Reshaping a minibinder against a Microbacterium methyltransferase

The starting design is an 83-residue minibinder that sets several strands and their loops against a methylated-DNA--[protein]-cysteine S-methyltransferase from Microbacterium. All structures, and all changes in binding, are computed predictions rather than measurements.

Target sequence: MTTPPFDIPEYLAVVSSPIGRLELTSEGHTVTSVTVEDDGALPHDDLPRRSNDVLDEAAAQLCEYFDGARRDFSVPVSANGTAFQRAVWDGLSLVPYGSVISYAELGSNAVGTRSGRAVGRAVAANPLLLLIPSHRVVSASGKVTGFAGSQGVKIKRWLLEHELVAA

Starting binder: SPEEERIRIPARFRIFEKGSRTPLEVEQTVELGVVPGEDSIKRVRIAFEDEAGERREADAQVLVSADDPGRRAVAAPRADLDQ

The two are predicted to dock like this:
């Protein structure tokens, strides 16, 4: 069995958005990552872009989401990770648009653990920004904490405001 | 909580009844405990009169920004209204 070269996506697209440029990757049939730029940089800015049908659809759905016209994503995704990570990500996918849960609630519901630290690390490892809604989790007191990159809390606040005020 | 500060936030809520596309707009001041300098989502239960004059309740969420804690309020999307 052969695998593609490590760290080189087969398909790659970049989408402009209110939170910055988004990099989308695909292995051919599913979206495998969505990453927001950090300090103006994306992981594969040095590679040529090569889109496909699933990335074109994901880009369209993301544009609809940011325009306020879409609440749910339907593109096929593939989120590889440990069994613990996948359980946490499945639990995140159940949190509705415009709602939040706590790390403790997510852990209890998804994996049966009260360990917020392990759950938080799994949330931070989300490979599919927005398509797995890791911005919809907050502390028990409601504190908006950590998110991707150096501007992470500001991006998470923007997304939460977007979902709470958008119809 | 001893770290929390009581604040009053004037808020506008958009309440969607099940099966309705037209929101009921509800304005009211809510009191919240917030930690200064933190962004947070606070859950509130609000009580209001609907257009038919019936007393209703809805769950709502308020985003409190670290930068401007006195001005942000957001209705919960499609609250389940009691009776």
């Amino acid at each position: 069995m052969t695998t593609p070269p490590f760290d080189i996506p087969e398909y790659l697209a970049v989408v402009s958005s209110p939170i910055g440029r988004l990099e989308l990757t695909s292995e051919g049939h599913t979206v495998t990552s969505v990453t927001v730029e950090d300090d103006g940089a994306l992981p594969h800015d040095d590679l040529p872009r090569r889109s496909n049908d699933v990335l074109d659809e994901a880009a369209a759905q993301l544009c609809e989401y940011f325009d306020g016209a879409r609440r749910d994503f339907s593109v096929p995704v593939s989120a590889n990770g440990t069994a613990f990570q996948r359980a946490v990500w499945d639990g995140l996918s159940l949190v509705p648009y415009g709602s939040v849960i706590s790390y403790a609630e997510l852990g209890s519901n998804a994996v049966g653990t009260r360990s917020g630290r392990a759950v938080g690390r799994a949330v931070a490892a989300n490979p599919l920004l927005l398509l797995i809604p890791s911005h919809r989790v907050v502390s028990a007191s409601g504190k908006v904490t950590g998110f991707a990159g150096s501007q992470g809390v500001k991006i998470k606040r923007w997304l939460l405001e977007h979902e709470l005020v958008a119809a | 909580s001893p770290e929390e500060e009581r604040i009053r936030i004037p808020a506008r809520f958009r309440i969607f009844e099940k099966g309705s596309r037209t929101p009921l707009e509800v304005e009211q001041t809510v009191e919240l405990g917030v930690v200064p300098g933190e962004d947070s989502i606070k859950r509130v239960r609000i009580a209001f009169e609907d257009e038919a004059g019936e007393r209703r309740e809805a769950d709502a969420q308020v985003l409190v920004s670290a930068d401007d804690p006195g001005r942000r309020a957001v209705a919960a999307p499609r609250a389940d209204l009691d009776q």

The binder's D39, I41, K42 and R43 hydrogen-bond to the target's loop backbone at V144, G142, S141 and V100, respectively. Binder E38 forms a salt bridge with target K143, and binder D39 and D67 with target R157. Binder L63 and V74 rest on the target helix spanning R157 to V165. Each design below changes the best binder so far, called the template, and is compared with it.

R43V + L63P is predicted to bind far worse. In the template, R43 reaches the target's V100 backbone and E105, while L63 lies against R157 and E161. No reliable pose emerges, so the cause is uncertain, but valine cannot form a salt bridge and proline tends to disrupt strands.

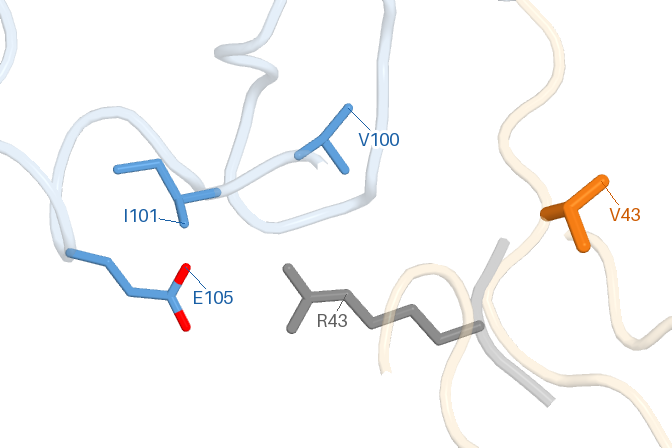
R43V overlaid on the template's pose near target V100, I101 and E105, with the old side chain gray, the new one orange and target residues blue. In every panel, a dashed line is a polar contact in that particular model; only those that persist from model to model count as bonds in the text.

Q61L + A75S ranks higher and becomes the template. Q61 only grazes the target, whereas leucine settles against S99 and L164, and S75 also makes fuller contact with L164. Better burial of that greasy target side chain plausibly explains the gain, which comes despite R43 losing its salt bridge to E105.

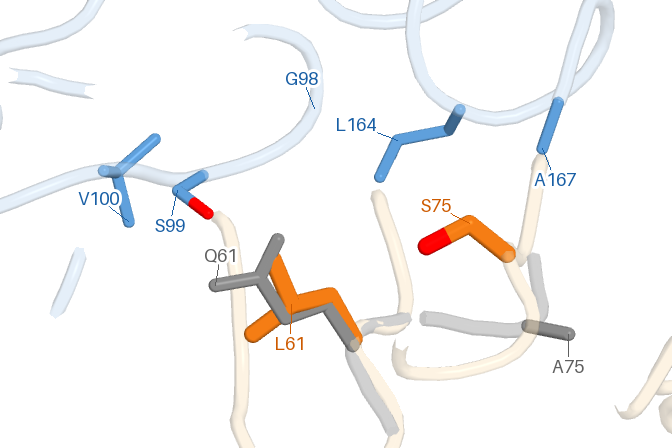
Q61L + A75S near target S99, V100 and L164.

I41P + L63I + S75K brings a large predicted loss, with no dependable pose. All three positions touch the target helix in the template. Proline is a natural suspect, since it lacks the backbone NH and may upset the pairing of position 41 with target G142.

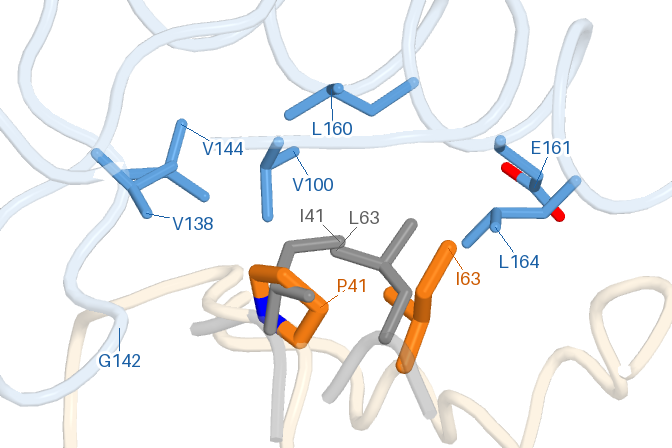
I41P + L63I overlaid on the template's pose near target G142, L160 and E161.

E38M + I41N + S65A also ranks far lower and cannot be placed with confidence. Methionine removes the charge facing target K143, and asparagine puts a polar group where I41 meets L160. Either could be costly, while S65 has only a faint contact with R157 to lose.

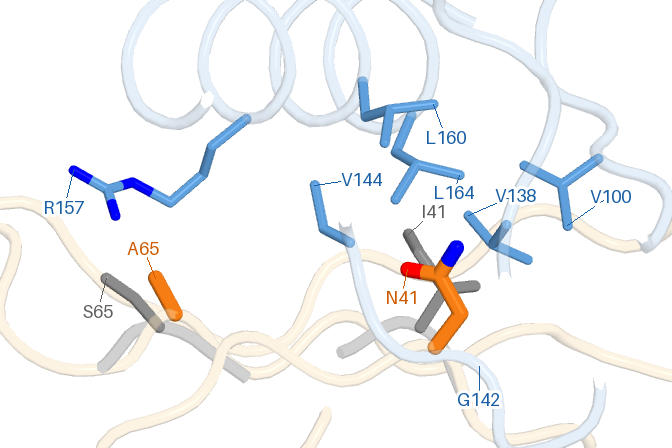
I41N + S65A overlaid on the template's pose near target G142, R157 and L160.

A11G + F13L + I41V + P77M is predicted to improve binding and is carried forward. Only position 41, in the third strand, touches the target steadily. Valine keeps the backbone bond to G142 and leans on V100 instead of L160. Elsewhere, binder A76 meets L164 and R78 bonds to the E163 backbone, although R21 approaches the like-charged target R71. The credit cannot be assigned to any one change.

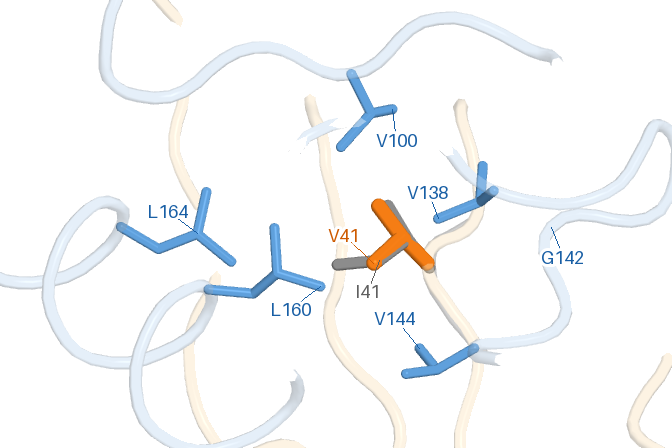
I41V among target V100, G142 and L160.

R14L + F16V + S40V + A76L is predicted to bind much worse. V40 gains contact with target G142, but positions 14, 16 and 76 loosen from V165, A167 and L164, respectively, and R78 loses its bond to E163. Leucine makes less contact than alanine at 76, suggesting that extra bulk fits poorly there.

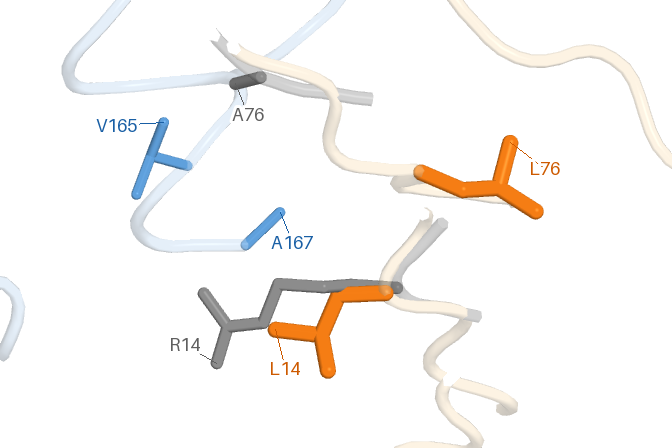
A76L + R14L near target V165 and A167, with the template overlaid on the new pose.

E27D + S65V + R72F outperforms the template in silico and replaces it. Positions 27 and 72 make no lasting target contact. In the fourth strand, valine lies against target R157, which serine only brushes, probably using the hydrocarbon part of the arginine. Binder L63 gains contact with L160, S75 hydrogen-bonds to E161, and R78 moves its backbone bond from E163 to L164.

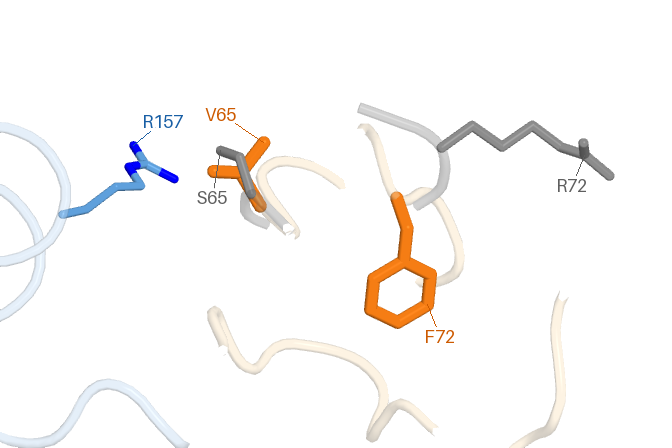
S65V + R72F, with target R157 drawn.

G33S + E54R ranks about level with the template, which stays. Neither position engages the target before or after, consistent with even a charge reversal making little difference.

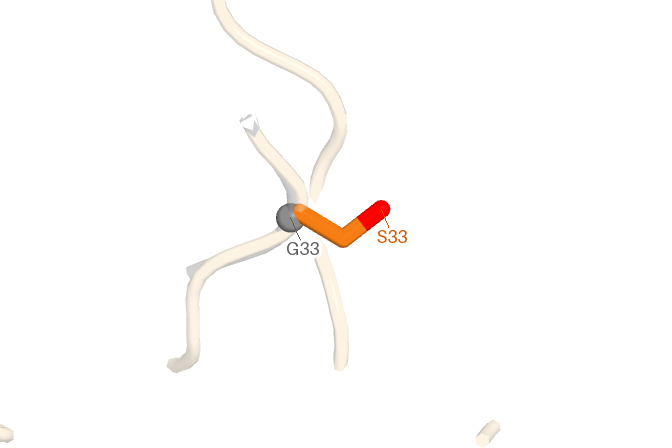
G33S, with no target residue close enough to draw.

R14V + V65L + D67Q gives a large predicted loss. L65 still lies on target R157, and position 67, no longer in steady contact in the template, stays that way. The clearer damage is near the target's C-terminus: valine cannot replace the hydrogen bond from R14 to the V165 backbone, and R78 lets go of the L164 backbone.

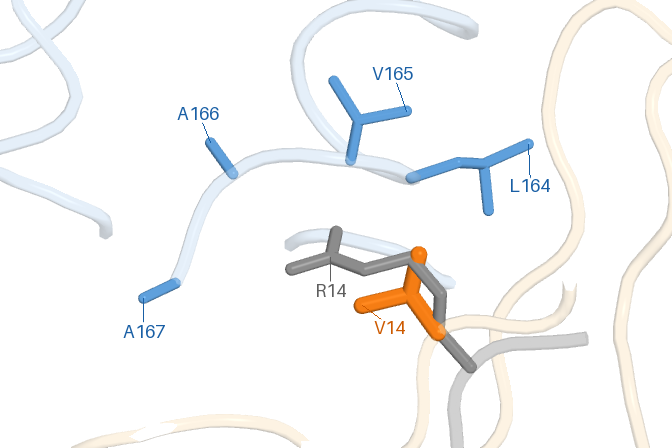
R14V beside target L164, V165, A166 and A167.

R21V + D39Y + V65D + D67W strongly underperforms in silico. V21 removes the like-charge pairing with target R71 and touches A167, while W67 finds no partner. Y39 keeps the backbone bond to V144 but gives up the salt bridge to R157. D65 forms one in place of valine's packing, and R78 slips from L164 back to E163. The relocated salt bridge apparently cannot offset what is lost.

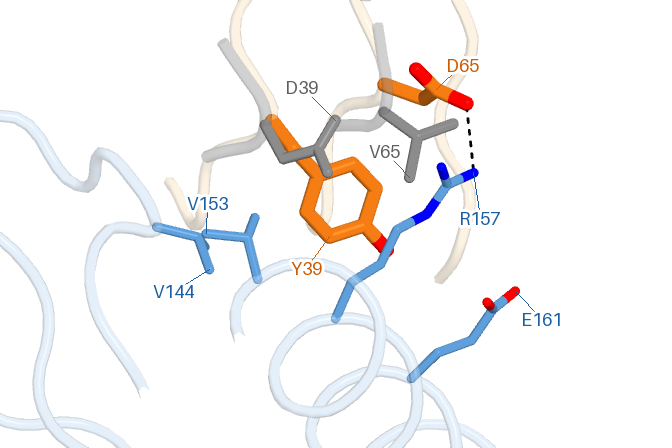
D39Y + V65D near target V144 and R157.

G33S + D68E leaves predicted binding essentially unchanged and is not kept. Like position 33, the loop position 68 has no steady hold on the target with either side chain.

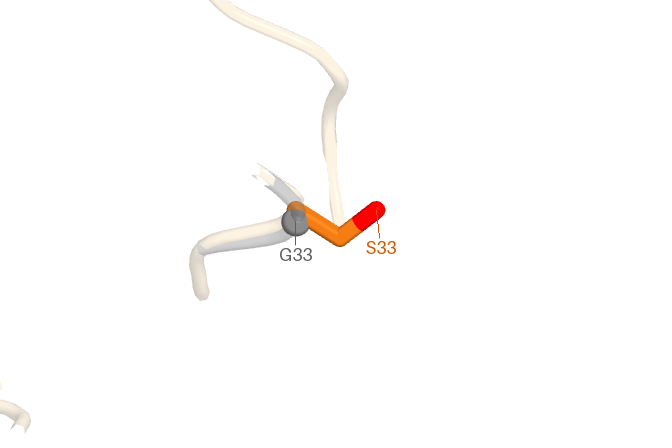
G33S, again with no target residue near enough to show.

E38D + S40T + A76M ranks far lower. D38 preserves the salt bridge to target K143, and T40 gains contact with G142. However, M76 leaves L164, binder L63 leaves L160, and R78 loses its bonds to the L164 and A166 backbone. As with leucine, a larger residue at 76 may unseat this side of the interface.

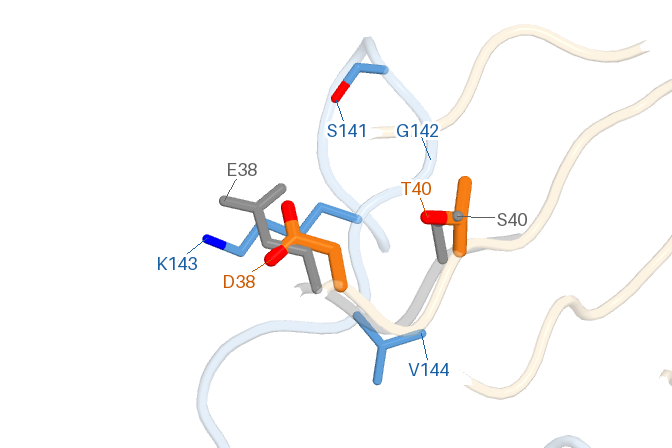
S40T + E38D beside target S141, G142, K143 and V144.

F16Y + R21Q + E38R + K42R is predicted to impair binding severely. R38 turns the attraction to target K143 into a likely repulsion. R42 loses the bond to S141, Y16 only skims A167, and the backbone bonds from R43 and R78 disappear. Q21 no longer sits by target R71, but any relief appears outweighed.

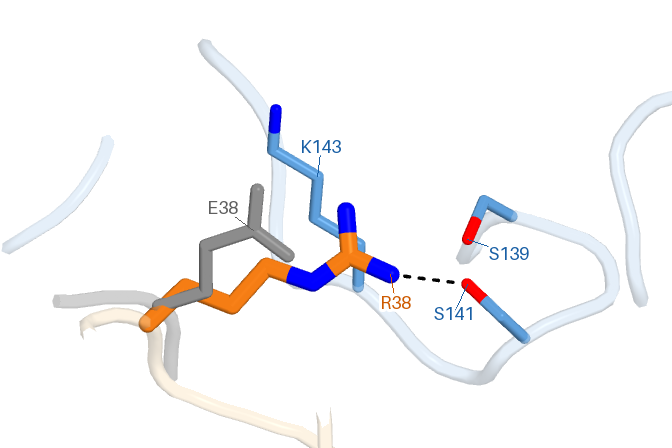
E38R near target S139, S141 and K143.

F16Y + S40A + K42D + R78M is predicted to bind far worse, and its pose is unresolved. Methionine cannot supply R78's side-chain hydrogen bonds, and aspartate reverses the charge at the position that holds target S141. Without a pose, these remain possible causes only.

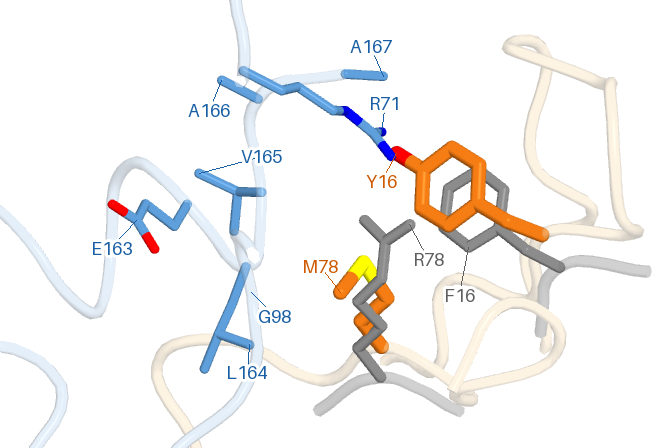
R78M + F16Y near target R71, L164, A166 and A167.

R14D + L63M produces a large predicted loss. D14 drops the bond to target V165, as expected of a side chain that cannot donate to a backbone carbonyl. M63 shifts from L160 and E161 to R157, F16 slides from A167 to A166, and R78 loses its backbone bonds.

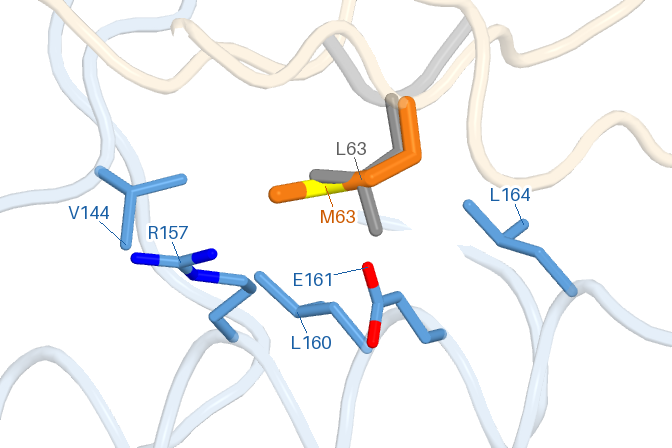
L63M near target R157, L160 and E161.

The best design overall is the template formed by E27D + S65V + R72F, which also carries Q61L + A75S and A11G + F13L + I41V + P77M. It ranks far above the start, and its interface is predicted with confidence.

Final binder: SPEEERIRIPGRLRIFEKGSRTPLEVDQTVELGVVPGEDSVKRVRIAFEDEAGERREADALVLVVADDPGRFAVSAMRADLDQ

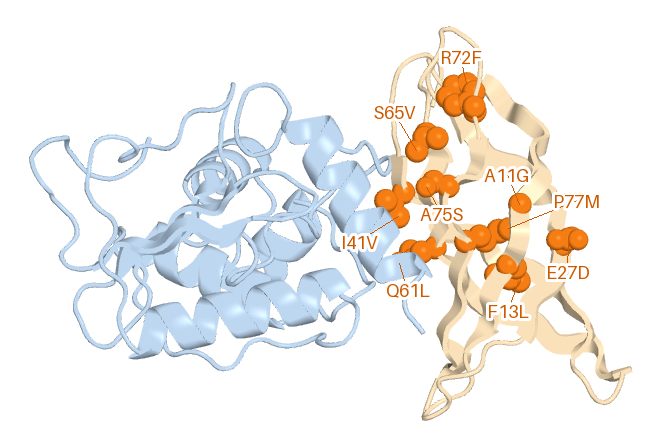
The final complex, with the target pale blue, the binder pale orange and side chains that differ from the start as orange spheres.

Against this target, the predictions favor a binder that holds the loop backbone through positions 39 and 41 to 43, with acidic E38 and D39 facing target K143 and R157. They favor modest hydrophobic side chains at binder V41, L61, L63 and V65, covering target V100, L164, L160 and R157, and small residues at S75 and A76 beside the helix. At the target's C-terminus, they favor binder R14 and R78 donating hydrogen bonds to the backbone, with F16 against A167.

The predictions argue against proline in the contacting strands, a polar residue at 41, a positive charge at 38, bulk at 76 and replacing R14. Because every design combines changes, these preferences are inferences from combinations, not verdicts on single residues.